Stepwise substitution of a nanobody against a Roizmanbacteria endonuclease

The target is an endonuclease from Candidatus Roizmanbacteria.

Target sequence: MHYFYILRCSGNSLYCGQTTSIGRRIKEHNEDPKKSARYTWGRRPVRLVYFEEYKTLSDVLKRELEVKSWTKKKKELLVESWKAGKK

Starting nanobody, numbered sequentially rather than by an antibody scheme: QVQLQESGGGLVAAGGSLRLSCAASGNFRRIAYTGWYRQAPGKERELVASIYYFGITYYADSVKGRFTISRDNAKNTVYLAMASLKPEDTAVYYCAARLLERLPGGRSVPSPDPYWGQGTQVTVSS

All structures and outcomes described here come from computation and not from experiment.

In step 1, the predicted affinity conferred by A32G/S111Y roughly equals that of the starting design, which remains the running best. In the binder's CDR1, position 32 grazes target F51 before the change and both F51 and W82 afterward. In CDR3, position 111 trades a faint contact with target W82 for one with S81. Both positions are marginal in these models, and the hydrogen bonds and packing gained and lost elsewhere may offset one another.

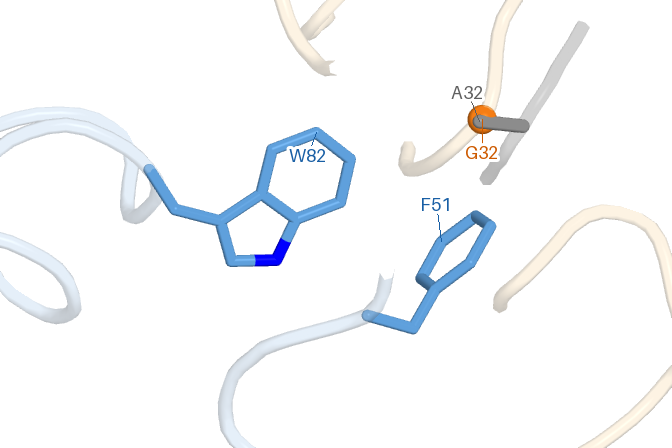
A32G beside target F51 and W82, with the old residue in gray, the new one in orange and target residues in blue. These views use one predicted model apiece and draw its polar contacts as dashes; the description keeps to bonds found in a majority of the models.

When R107F/S108T is modeled in step 2, the complex is greatly destabilized, and the pair is dropped. In the running best, CDR3 residue R107 lies against target Y54, while binder S108 forms a backbone-to-backbone hydrogen bond with target E53. The variant cannot be placed reliably on the target, so its contacts are unknown, and neither substitution can be blamed alone.

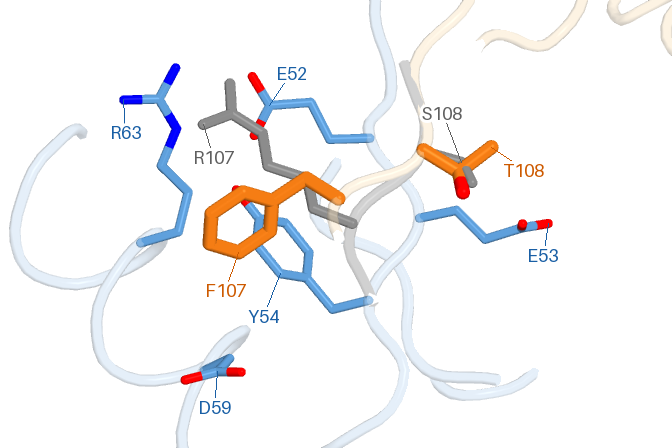
R107F/S108T with target E52, E53, Y54, D59 and R63.

Introducing R98Y in step 3 increases the predicted affinity, giving a new running best. The CDR3 arginine rests on target W82 and hydrogen bonds to the backbone of W82 and K83. Tyrosine keeps both interactions with W82, and binder Y52 gains a hydrogen bond to the backbone of target L48. A neutral side chain may suit this lysine-rich end of the target better than a positive one.

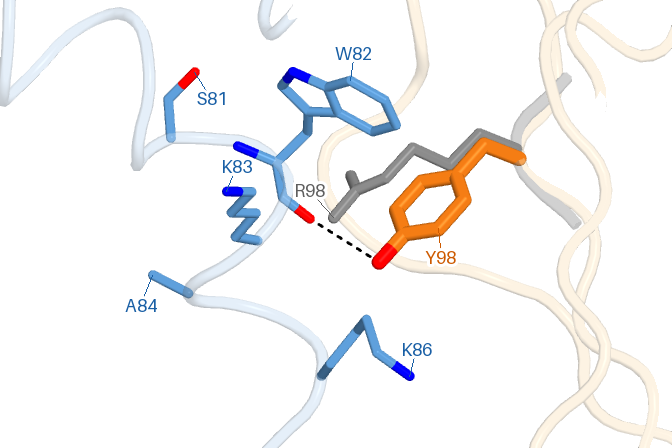
R98Y with target S81, W82, K83, A84 and K86.

Step 4 introduces G106S/R107L, and the result is a steep decline in predicted binding. Serine at CDR3 position 106 packs against target K55, which glycine only brushes, and leucine preserves the contact of arginine with target Y54. Binder Y52 loses its hydrogen bond to target L48, but these modest changes do not explain so large a drop. Neither substitution is kept.

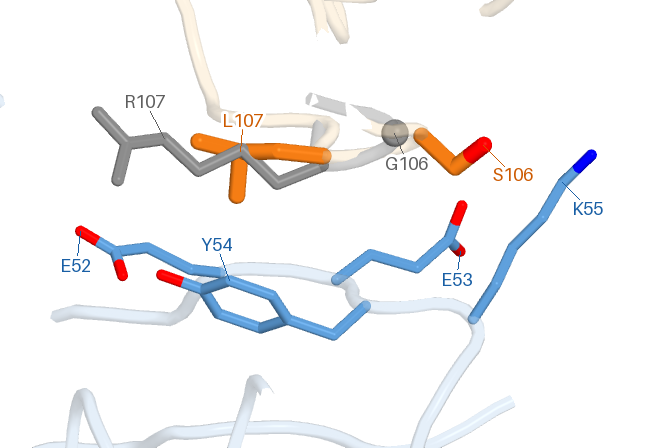
G106S/R107L with target E52, E53, Y54 and K55.

In step 5, Y98F is computed to be essentially neutral for binding, so tyrosine stays. Removing the hydroxyl eliminates the hydrogen bond to the backbone of target W82, while the ring still lies against that tryptophan. The bond therefore appears to contribute little to the advantage of tyrosine over arginine.

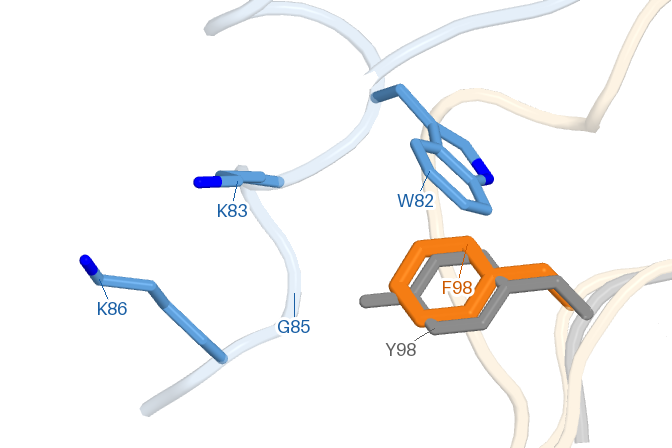
Y98F with target W82, K83, G85 and K86.

In step 6, the predicted affinity conferred by F54T falls far below that of the running best, and phenylalanine is retained. This CDR2 ring covers a hydrophobic patch formed by target I22, L48 and F51. With threonine, no dependable binding mode emerges, plausibly because a small, partly polar side chain cannot cover the same surface.

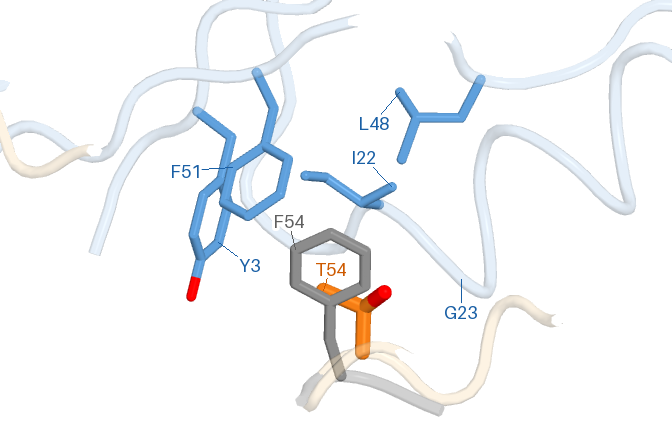
F54T with target Y3, I22, G23, L48 and F51.

When R107Y is modeled in step 7, the complex is destabilized, and arginine stays. Tyrosine maintains packing with target Y54 and removes a positive charge near target R63, which might seem helpful. Elsewhere, however, binder Y52 loses its hydrogen bond to target L48, and binder Y98 shifts its packing from target W82 to A84. A new bond from framework Y37 to the backbone of target G85 apparently does not compensate.

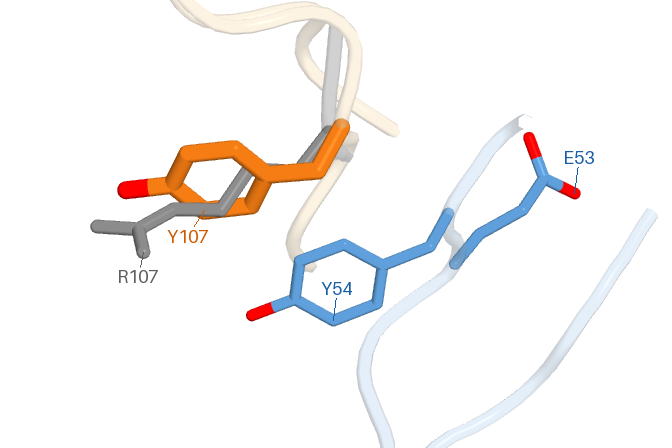
R107Y with target E53 and Y54.

Introducing I56V in step 8 raises the predicted affinity, and the substitution is carried forward. Isoleucine at this CDR2 position contacts I22 and G23 on a target helix, whereas valine contacts I22 and I26. The shorter branched side chain may fit more comfortably against these two hydrophobic residues, which lie about one helical turn apart.

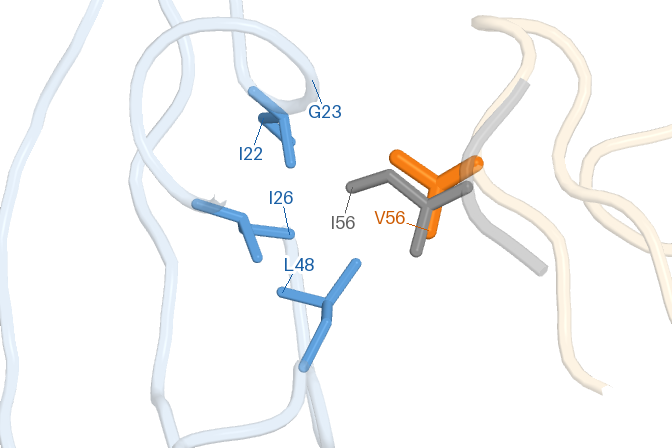
I56V with target I22, G23, I26 and L48.

Step 9 introduces Y52F/Y98N, yielding an improvement in predicted binding and a new running best. In CDR2, phenylalanine retains the contacts of tyrosine with target L48, F51 and W82 without bringing a hydroxyl to this nonpolar surface. Binder Y98, which by now packs against target W82 and A84 and bonds to the A84 backbone, gives way to an asparagine that keeps only the W82 packing. The backbone bond between binder G106 and target K55 also disappears. The contacts do not readily explain the gain, which cannot be assigned to either substitution.

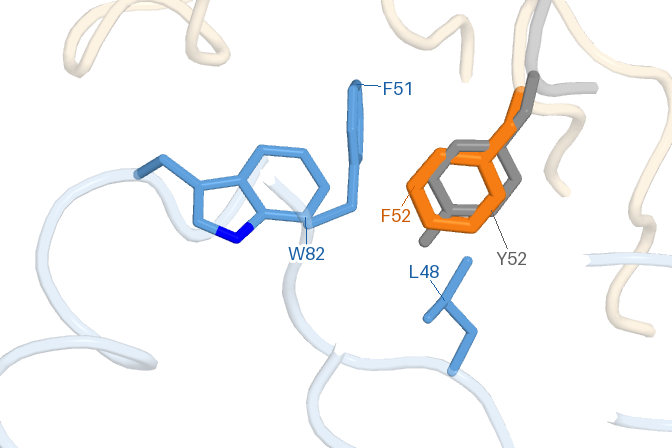
Y52F with target L48, F51 and W82.

In step 10, Y58P amounts to a predicted loss for binding and is set aside. The CDR2 tyrosine lies against target R47, whereas proline finds no stable partner in this model. Packing also lapses between binder A32 and target F51 and between binder N98 and target W82, suggesting that the effect spreads across the interface.

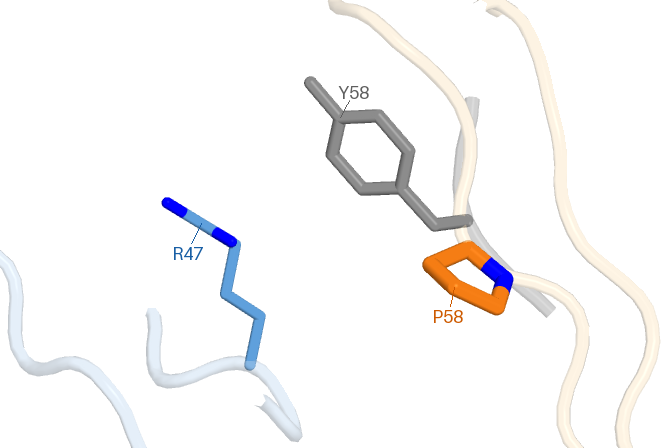
Y58P with target R47.

In step 11, the affinity expected from P114A about matches that of the running best, which is unchanged. This CDR3 position skims target G85 as proline and target K86 as alanine, consistent with a peripheral role. A new hydrogen bond from binder R107 to target Y54 and packing of binder S108 against target E53 bring no evident net benefit.

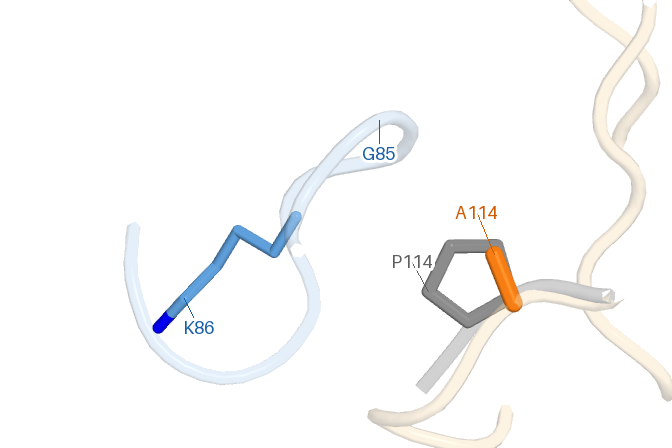
P114A with target G85 and K86.

When Y58P/P114A is modeled in step 12, the complex is destabilized, and the pair is discarded. Neither new residue holds a lasting contact with the target, and the same packing against target R47, F51 and W82 is lost as with Y58P alone. Binder W116 reaches target K87, but the two preceding steps suggest that the cost of the proline dominates.

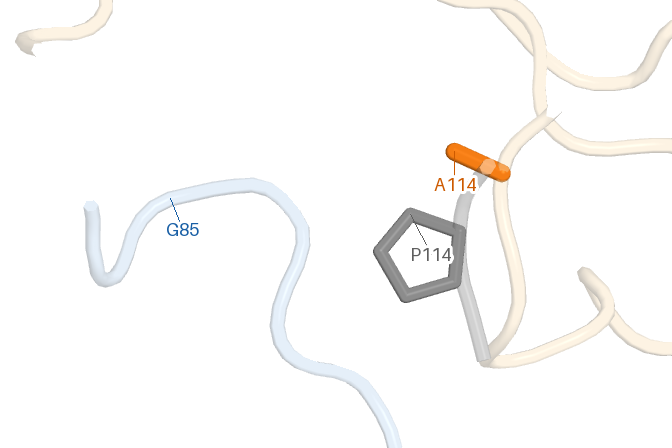
P114A with target G85.

Introducing S108Q/V109L in step 13 sharply decreases the predicted affinity, so neither is kept. In CDR3, glutamine preserves the backbone pairing with target E53 and adds a hydrogen bond to that residue, while leucine, like valine, contacts target E52. Binder N98 loses its packing against target W82. Larger side chains may disturb how the loop sits, although the contacts alone do not account for the size of the loss.

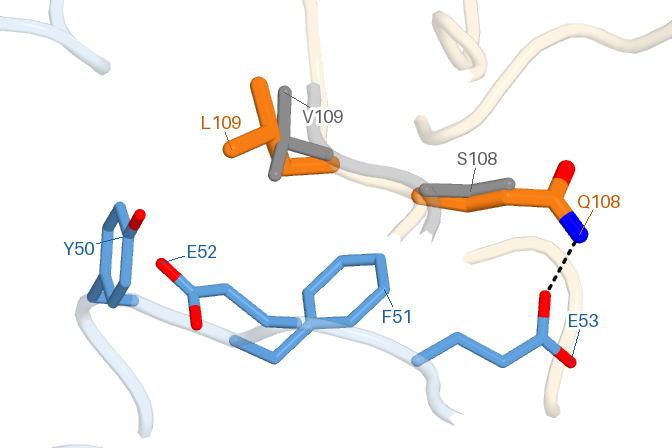
S108Q/V109L with target Y50, F51, E52 and E53.

Step 14 introduces Y53R/S108T, producing a large decline in predicted binding, and the running best stands. CDR2 residue Y53 packs against target F51 and hydrogen bonds to target E53, whereas arginine scarcely reaches E53 despite its complementary charge. Threonine at 108 keeps the backbone bond to E53 and adds packing there, but binder Y33 and V56 lose contact with target A84 and I22, respectively. Loss of the aromatic ring is a plausible contributor, though it is not tested alone.

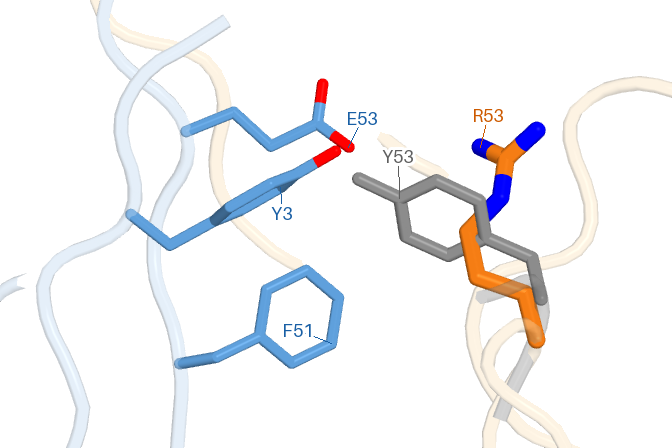
Y53R with target Y3, F51 and E53.

In step 15, F52W/Y53S is computed to be a loss for binding and is not adopted. Tryptophan adds target V49 to the existing contacts with L48, F51 and W82. Serine, however, gives up the hydrogen bond to target E53 and only grazes F51, and packing against target I22, A84 and G85 is lost elsewhere. Broader coverage at position 52 seems insufficient to offset these changes.

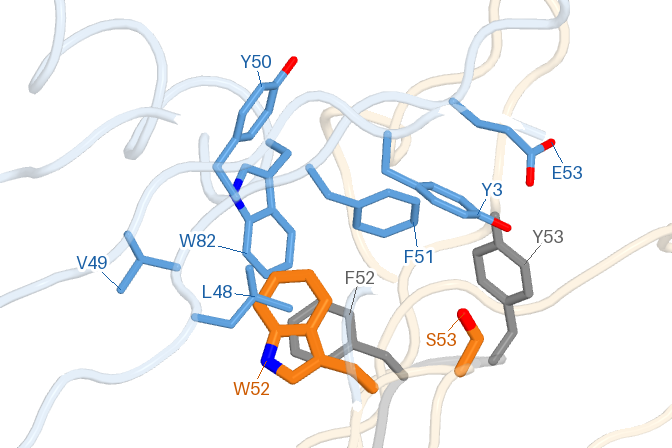
F52W/Y53S with target L48, V49, F51, E53 and W82.

In step 16, the predicted affinity conferred by Y33I/Y58P exceeds that of the running best, and both substitutions are kept. In CDR1, tyrosine contacts target W82 and A84, whereas isoleucine bridges target F51 and W82. Proline now preserves the packing against target R47. Framework L47 gains contacts with target W82 and K83, and binder Y53 bonds to target Y3, although binder R30 loses its salt bridge to target E53 and binder F52 leaves W82. Because Y58P alone is unfavorable in the same background, Y33I probably drives the gain, either directly or by reseating the binder so that proline fits.

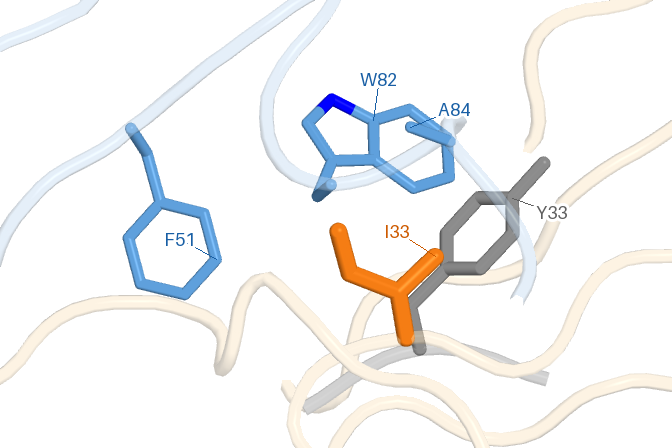
Y33I with target F51, W82 and A84.

The best design overall is that of step 16, which carries Y33I/Y52F/I56V/Y58P/R98N relative to the start. It is predicted to bind far better than the starting nanobody, and its interface is modeled with confidence.

Final sequence: QVQLQESGGGLVAAGGSLRLSCAASGNFRRIAITGWYRQAPGKERELVASIFYFGVTPYADSVKGRFTISRDNAKNTVYLAMASLKPEDTAVYYCAANLLERLPGGRSVPSPDPYWGQGTQVTVSS

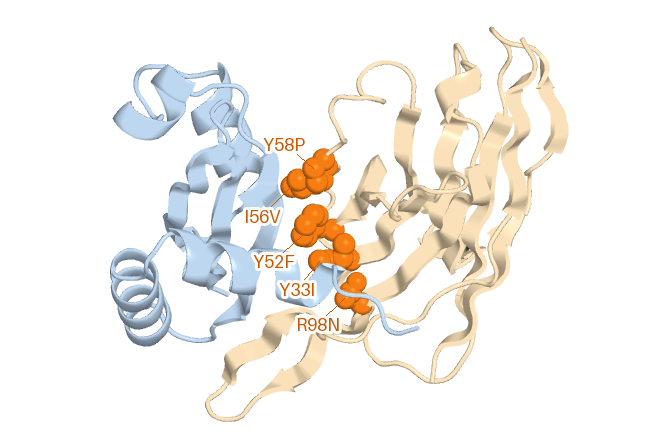
The final complex, with the target in pale blue, the binder in pale orange and side chains that differ from the start as orange spheres.

The predictions favor a binder that covers target I22, I26, L48, F51 and W82 with nonpolar side chains. Binder CDR2 supplies much of this coverage through phenylalanines at 52 and 54, a compact valine at 56 and a tyrosine at 53 that also hydrogen bonds to target Y3 and E53. Binder A32, I33, L47, L100 and P110 complete the packing around target F51 and W82, and a neutral residue appears preferable at binder position 98. CDR3 residues 106 to 109 run along target E52 to K55 with backbone hydrogen bonds and fare best as G106, R107, S108 and V109, with the arginine forming a salt bridge to target E52 in the final model. The models disfavor threonine at 54, tyrosine at 107 and proline at 58 without isoleucine at 33. On the less direct evidence of paired substitutions, they also argue against removing the ring at 53 or enlarging the side chain at 108.